# Shaping an antibody Fv against a DUF6894 domain-containing protein

The target was a DUF6894 domain-containing protein from an Alphaproteobacteria bacterium.

Target sequence: MRLVTAHMPRYYFNLRGRDALLQDEHGIPLPDGESAWYQAVRSAREVIRADLQIGIGWDGQAIEIIDESGIRIDEVPLHEVAQVFL

Starting Fv, numbered sequentially along each chain: VH: EVQLVESGPALVKPTQTLTLTCSFSGFSVTGSVVSYSWIRQPPGKALEWLALILSFNGEEYITYSSSLKTRLTISKDTSKSQVVLTMTNMDPVDTATYYCARSSLPRSRGRKLKPLWGRGTLVTVSS VL: QPVLTQPPSASGTPGQRVTISCSGSSSDLGNAFISWYQQVPGTAPKLLIYGNSKRHSGVPDRFSGSKSATSASLAISGLQSEDEADYYCAAKYFLDEPSVVFGGGTKLTVL

Here is the predicted structure of the unmutated complex.
């Protein structure tokens, strides 16, 4: 019988702006990179909704997905998320 | 790859309910975020967005134009490869070409899928 | 409800640079994502610019977009006869309920 150790990796969702990086210090335990990608899309949508009134430009902003080894495995640009809403 | 075809009645009488179907063929890659929108354009006038349905990760998100939301219903039937728009209480001012449009955000780092519009279908509202 | 104002017409001669504006209040254009569409009469609209300034795949680099607090602009350099069409800006808003608002459109004539 093969023993399988359940492990839910933790993923971090940094907001990269034009001139700044807002690091996610907490992260979210998610089953895999696909789940992390969907979470990044959800996070990007919430950033777009929350930040409209602050006047931060959206050009160049993205959610960076960092795995628990510290490797950036993907990114989701905010303007691409906004485009899918049409 | 993916094609969109709008279908429905060319002529509707005032007060009737309009039902439009957007049929799509070809499926996006698993793990995509996909949205469908309905947009209309009265003859010689500007484009007007009506509704959007967005699907990802087993969730569905629907929004409507605020001025028309009480008259609109959008739904998606994946088993039939269709998106359906229903608009109640039609009036001659609703005469327009109705377009279905699709956008997607694939997870793959490969080629980004193009936004796609159907050719549109003219709906005339007249007695 | 947001209002995006475009000039109803614009014109230029082949080889010229033409700019089409899309104006609104700072609250209407603020953090909205601006797209530009080209529509040849009798056809469906075609996406040119999204995300304020990103050219859609296959769009020539003589098309460019920009945005400020109260205005967005589509610029067409090296104007060609096939550029004669209607042009629409669209603002995508993501406040409490996502929505899309189109400008009134600009008919571009190539003289």
């Amino acid at each position: 019988m093969r023993l399988v150790t359940a492990h839910m990796p933790r993923y971090y969702f940094n907001l990269r702006g034009r001139d700044a990086l807002l690091q996610d210090e907490h992260g979210i335990p998610l089953p895999d990179g696909e789940s992390a990608w969907y979470q990044a899309v959800r996070s990007a949508r919430e950033v777009i909704r929350a930040d409209l009134q602050i006047g931060i430009g959206w050009d160049g902003q993205a959610i960076e997905i960092i795995d628990e080894s510290g490797i950036r495995i993907d990114e989701v640009p905010l303007h691409e998320v906004a485009q899918v809403f049409l | 790859e993916v094609q969109l075809v709008e279908s429905g009645p060319a002529l509707v009488k005032p007060t009737q309910t309009l039902t439009l179907t957007c049929s799509f063929s070809g499926f996006s890659v698993t793990g995509s975020v996909v949205s469908y929108s309905w947009i209309r354009q009265p003859p010689g006038k500007a484009l007007e967005w009506l509704a959007l349905i967005l699907s990802f990760n087993g969730e569905e998100y629907i929004t409507y134009s605020s001025s028309l939301k009480t008259r609109l219903t959008i739904s998606k039937d994946t088993s039939k490869s269709q998106v359906v728009l229903t608009m109640t209480n039609m009036d001659p001012v609703d005469t327009a070409t109705y377009y279905c449009a699709r956008s997607s955000l694939p997870r793959s780092r490969g080629r980004k899928l193009k936004p796609l519009w159907g050719r549109g279908t003219l709906v005339t509202v007249s007695s | 409800q947001p209002v995006l104002t475009q000039p109803p017409s614009a014109s230029g001669t082949p080889g010229q640079r033409v700019t089409i504006s899309c104006s609104g209040s700072s609250s209407d254009l603020g953090n909205a994502f601006i797209s530009w569409y080209q529509q040849v009469p009798g056809t469906a609209p075609k996406l040119l610019i999204y995300g304020n300034s990103k050219r859609h795949s296959g769009v020539p680099d003589r098309f460019s977009g920009s945005k400020s607090a109260t205005s967005a602009s589509l610029a067409i350099s090296g104007l060609q006869s096939e550029d004669e069409a209607d042009y629409y800006c669209a603002a995508k808003y993501f406040l409490d309920e996502p929505s899309v608002v189109f400008g009134g459109g600009t008919k571009l004539t190539v003289l």

No experiment stands behind these structures or binding outcomes; all are predictions.

## The periphery and the target's C-terminal stretch

Introducing VH Arg111→Thr/VL Leu29→Ile raised predicted binding, making this candidate the best design so far. Neither position touched the target steadily before or after, and VL Asn31 lost its packing against target Leu52. The contacts did not explain the gain.

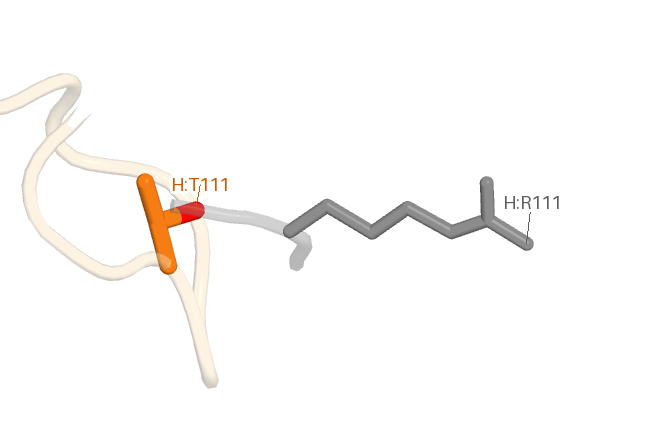
VH Arg111→Thr, with the old side chain (gray) overlaid on the new (orange) and no target residue (blue elsewhere) near enough to draw. Throughout, dashed lines are the polar contacts of just the one model drawn; the text goes by what most predictions agree on, which may be fewer bonds.

Swapping in VH Val33→Leu/VL Lys92→Asp left an about equally good predicted binder, and neither mutation was kept. Leu33 only grazed target Trp37, Val41 and Val84, where valine had nestled. Asp92 stayed against target Gln83 but lost lysine's hydrogen bond to that backbone and its contact with target Leu86. The pose shifted, and new hydrogen bonds from VH Lys112 to target Glu80 and Gln83 may have compensated.

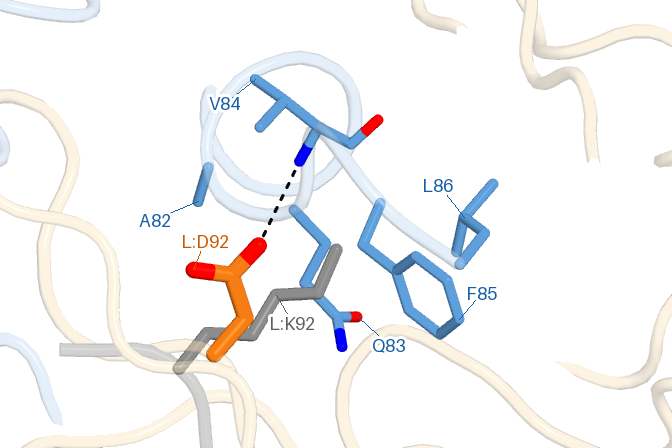
VL Lys92→Asp beside target Ala82 through Leu86.

My read on VH Gly31→Phe/VH Leu113→Trp was a predicted loss in affinity, and the pair was dropped. Despite its ring, Phe31 merely brushed target Glu34 and Tyr38. Trp113 retained leucine's contact with target Gln83, but lost Val84 and a backbone hydrogen bond to Glu80. VL Tyr50 also let go of Glu80, and VH Glu59 lost its salt bridge to target Arg42, so the added bulk may have unsettled polar contacts elsewhere.

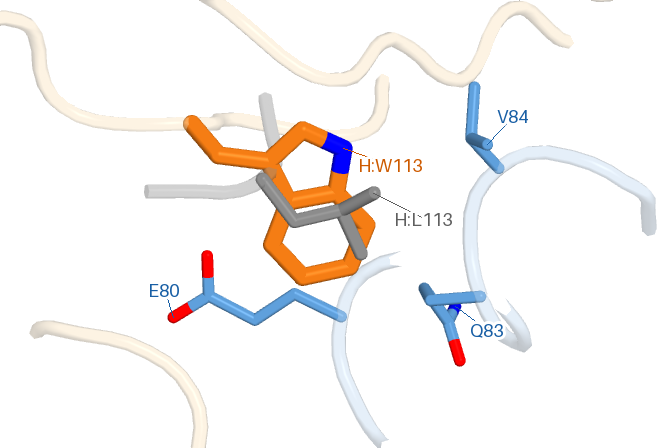
VH Leu113→Trp with target Glu80, Gln83 and Val84.

## CDR-L3 and the surrounding loops

What VH Ser104→Ala/VL Phe94→Gly produced was essentially unaltered predicted binding, and the best design so far stood. VH position 104 remained at the fringe of target Val84. Removing the CDR-L3 ring erased its contacts with target Ile48, Ala82, Phe85 and Leu86. The Fv shifted, however, so that VL Leu95 met target Arg45 and Arg49 while VL Asp96 formed a salt bridge with Arg45, plausibly offsetting the loss.

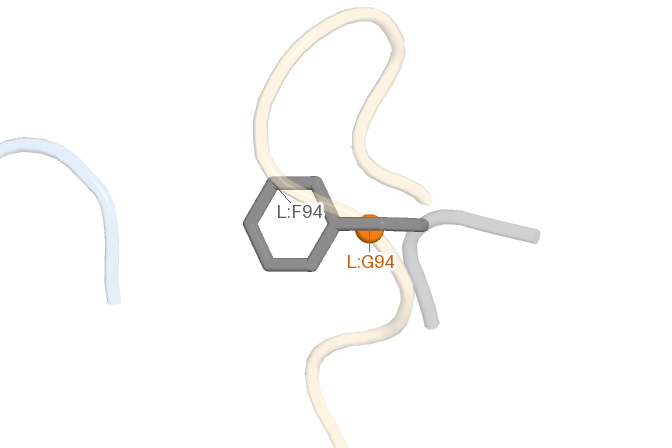
VL Phe94→Gly, with the old binder overlaid on the new pose and no target residue within drawing range.

Introducing VH Leu113→Lys/VL Leu95→Ser raised computed binding, and both mutations were carried forward. Lys113 made no steady contact, giving up leucine's hold on target Glu80, Gln83 and Val84, while Ser95 skimmed target Arg49 as leucine had. The benefit may have been indirect: VH Phe56 reached target Phe85, VL Asn31 hydrogen-bonded to target Gln53, and VL Lys92 bonded to the Phe85 backbone.

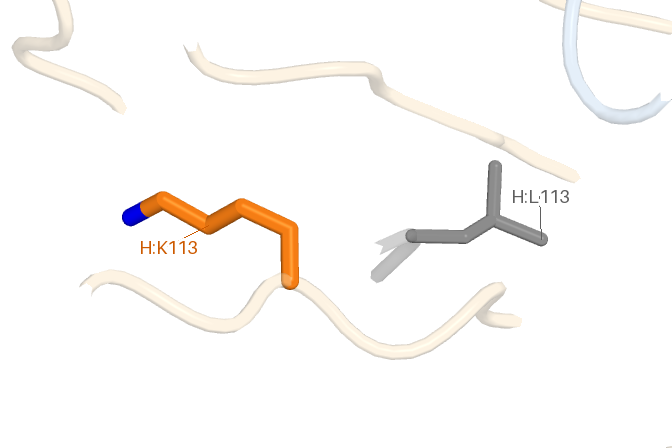
VH Leu113→Lys, with the old binder superposed on the new pose and no target residue close enough to show.

Swapping in VL Asn31→Ser/VL Phe94→Val left a far weaker predicted binder, which was discarded. In CDR-L1, Asn31 had hydrogen-bonded to target Asp51 and Gln53 and, through its backbone, to Trp58; the shorter serine scarcely reached Asp51. Val94 kept target Ile48, Ala82 and Phe85 and added Arg45, but lost Arg49 and Leu86. Either the missing polar network or the smaller hydrophobe could have contributed.

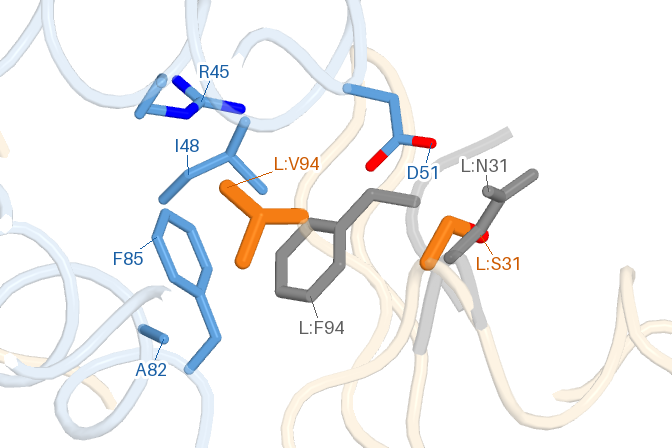
VL Asn31→Ser/VL Phe94→Val, old binder overlaid on the new pose, with target Arg45, Ile48, Asp51, Ala82 and Phe85.

For VH Ser32→Tyr/VL Phe94→Met, my read was a loss in modelled affinity, and neither was retained. Tyr32 found only glancing contact with target Trp37 and Tyr38. Methionine covered much of the ring's patch, gaining target Arg45 but missing Arg49 and Ala82. VL Asn31 also lost its bonds to target Asp51 and Gln53, hinting that the rigid ring had helped seat the neighbouring loop.

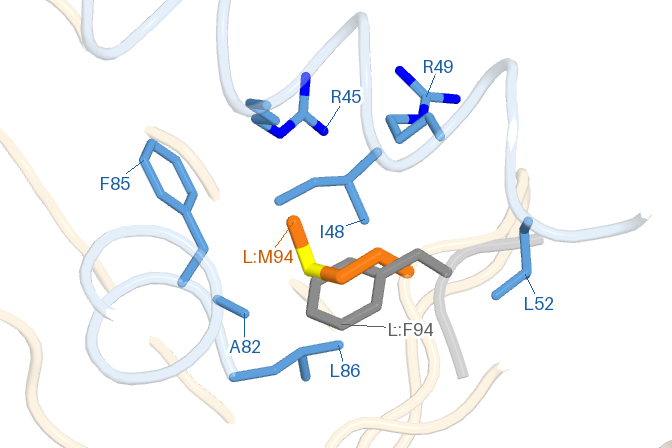
VL Phe94→Met among target Arg45, Ile48, Arg49, Ala82, Phe85 and Leu86.

## The target helix from Leu78 to Val84

What VH Ser103→Ile/VH Leu105→Ile produced was much weaker predicted binding, so both CDR-H3 mutations were dropped. Ile105 touched the same target residues as leucine, Trp37, Glu80, Val81 and Val84, and Ile103 added Gln83 to serine's Val84 contact. Yet VH Ser35 lost its hydrogen bond to the Val84 backbone, and VH Val33 lost Val84 too. Two β-branched side chains may have crowded their neighbours off the helix end.

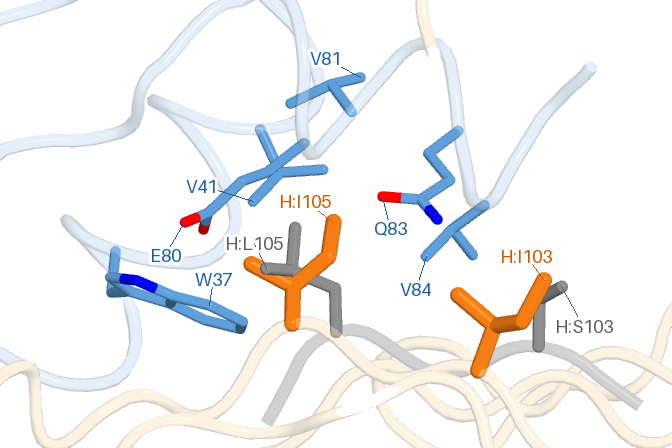
VH Ser103→Ile/VH Leu105→Ile against target Trp37, Glu80, Val81, Gln83 and Val84.

Introducing VH Ser103→Ile/VL Tyr50→His lowered predicted binding, and this candidate was set aside. Ile103 again met target Gln83 and Val84. The framework tyrosine had lain across target His79, Glu80 and Gln83 and hydrogen-bonded to Glu80, whereas the shorter histidine kept only Gln83. That looked costly, but could not be separated from the isoleucine's effect.

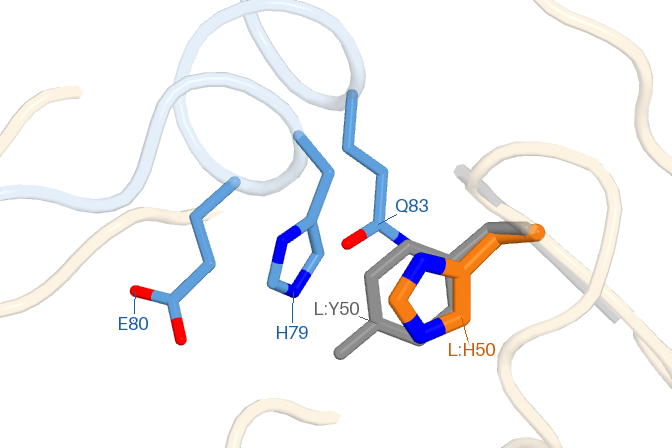
VL Tyr50→His facing target His79, Glu80 and Gln83.

Swapping in VH Pro106→Ile/VL Phe33→Tyr left a binder predicted to be about as good, and the best design so far stayed. VH position 106 still only skirted target Trp37. The more polar Tyr33 held target His79 and Ala82 but lost Ile48 and Trp58. A new salt bridge between VH Arg107 and target Asp74 perhaps balanced this.

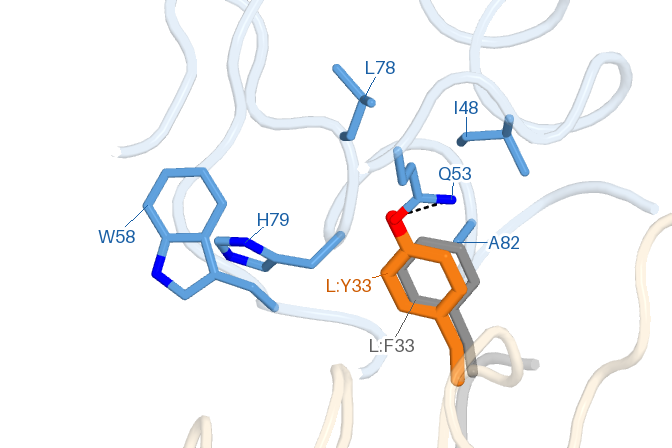
VL Phe33→Tyr near target Ile48, Trp58, His79 and Ala82.

## CDR-H2 and target Phe85

My read on VH Leu54→Val/VH Phe56→Leu was a predicted gain in affinity, and this became the best design so far. Val54 kept target Phe85 while releasing Val84, and Leu56 preserved the ring's contacts with target Tyr38, Val41, Arg42 and Phe85. VH Leu52 now reached Phe85 as well. Smaller hydrophobes may have let the loop settle around that residue, although VH Val33 and Ser103 loosened from Val84.

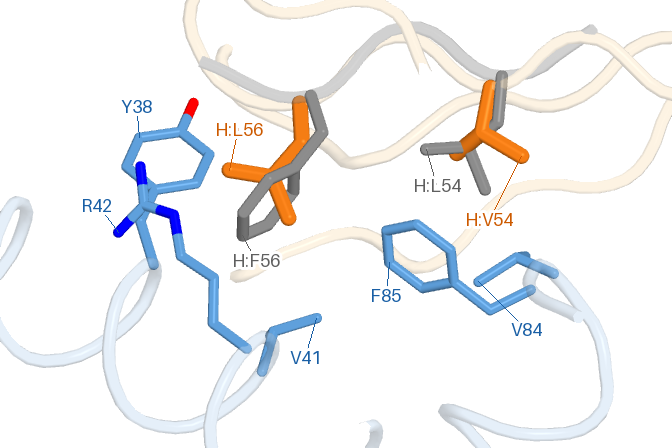
VH Leu54→Val/VH Phe56→Leu with target Tyr38, Val41, Arg42, Val84 and Phe85.

## Around target Gln83 and Leu86

What VL Tyr50→Ala/VL Ser99→Ile produced was weaker computed binding, and neither was kept. Alanine lost the hydrogen bond and packing with target Glu80 and hardly reached Gln83. Ile99, like serine, only brushed target Leu86, from which VH Trp49 and Thr63 disengaged. Both Tyr50 replacements thus accompanied losses, suggesting that its ring and hydroxyl mattered, though neither was tested alone.

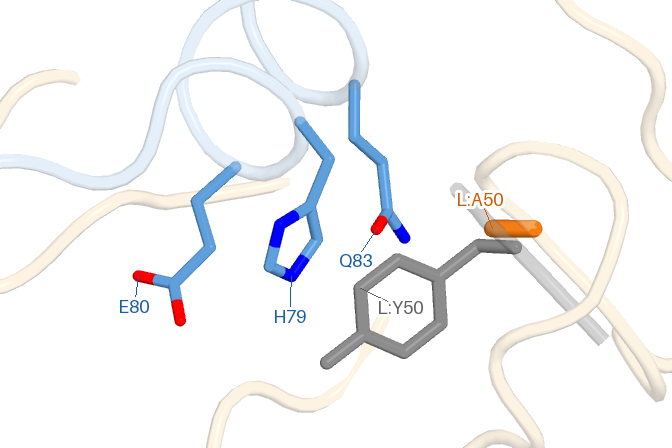
VL Tyr50→Ala beside target His79, Glu80 and Gln83.

Introducing VL His56→Ala/VL Lys92→Leu lowered expected binding, and the pair was rejected. VL position 56 had no steady contact either way. Lys92 had hydrogen-bonded to the backbone of target Ala82, Gln83 and Phe85, a natural role for an ammonium group where a helix ends in exposed carbonyls. Leucine rested against target Ala82 and Leu86 but could not supply those bonds. Unlike the aspartate candidate, this one found no new pose that might have compensated.

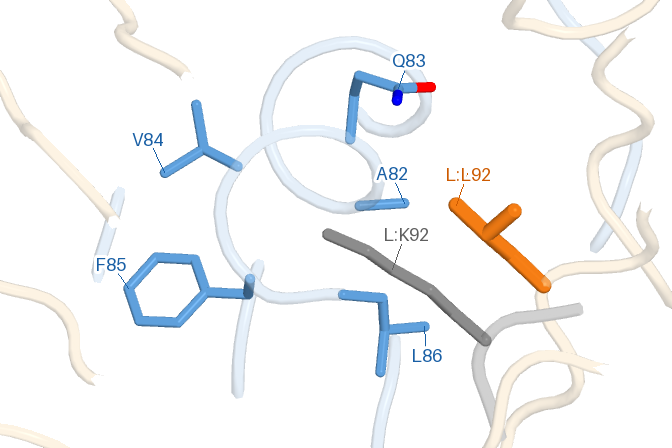
VL Lys92→Leu alongside target Ala82 through Leu86.

Swapping in VH Gly110→Glu/VL Phe94→Val left a weaker predicted binder, which went no further. VH position 110 made no steady contact in either form. Phe94 had spanned target Ile48, Arg49, Ala82, Phe85 and Leu86, whereas valine retained only Ile48. Losing that bridge between two helices seemed the likelier cause, although the added charge could not be excluded.

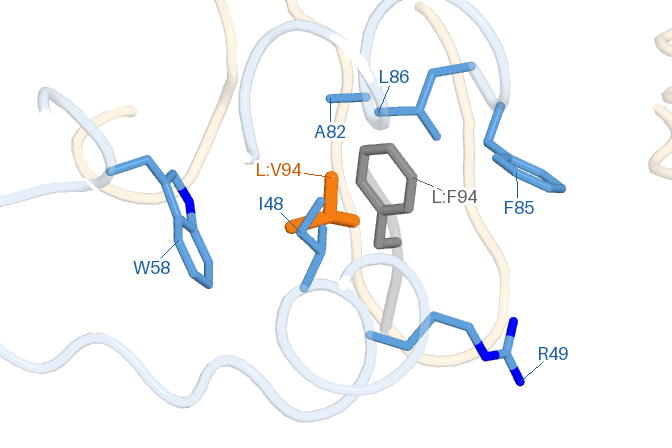
VL Phe94→Val with target Ile48, Arg49, Trp58, Ala82, Phe85 and Leu86.

On VH Leu52→Met/VH Ser103→Asp, my read was no real difference in predicted affinity, and neither was adopted. Met52 kept target Leu86 but lost Phe85, while Asp103 turned serine's faint contact with target Gln83 into a hydrogen bond. A polar gain may have offset a hydrophobic loss.

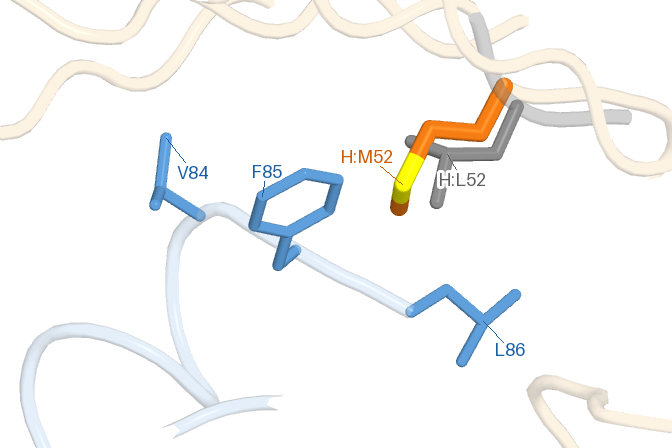
VH Leu52→Met next to target Val84, Phe85 and Leu86.

## The whole interface

The best design overall combined VH Leu54→Val/Phe56→Leu/Arg111→Thr/Leu113→Lys with VL Leu29→Ile/Leu95→Ser. It was predicted to bind far better than the start, with a confidently modelled interface.

Final sequences: VH: EVQLVESGPALVKPTQTLTLTCSFSGFSVTGSVVSYSWIRQPPGKALEWLALIVSLNGEEYITYSSSLKTRLTISKDTSKSQVVLTMTNMDPVDTATYYCARSSLPRSRGTKKKPLWGRGTLVTVSS VL: QPVLTQPPSASGTPGQRVTISCSGSSSDIGNAFISWYQQVPGTAPKLLIYGNSKRHSGVPDRFSGSKSATSASLAISGLQSEDEADYYCAAKYFSDEPSVVFGGGTKLTVL

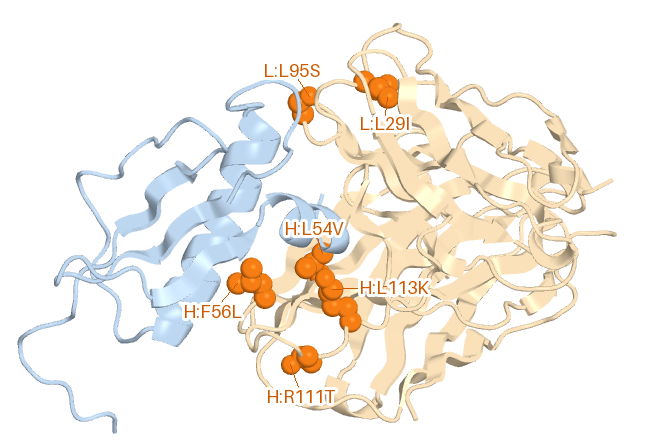
The final complex, with the target pale blue, the binder pale orange and the mutated side chains as orange spheres.

The predictions favored a hydrophobic cradle for target Phe85 and Leu86, built from aliphatic residues at VH 52, 54 and 56 and a phenylalanine at VL 94, with VH Val33 and Leu105 covering target Trp37. They also favored hydrogen-bond donors at the helix end: VL Lys92 and VH Ser35 for the target backbone, and VL Tyr50 for Glu80. Around these, VL Asn31 and Phe33 engaged target Trp58, while VH Glu59, Arg109 and Lys113 paired with target Arg42, Asp74 and Glu80, respectively, in the final model.

Every mutation came with a partner, so individual preferences remained inferences. On that footing, the predictions argued against shortening VL Asn31 or Tyr50, making VL Lys92 hydrophobic, placing isoleucine at VH 103, or adding large aromatics at VH 31 and 113 together. Replacing VL Lys92 or Phe94 broke even only when the pose shifted.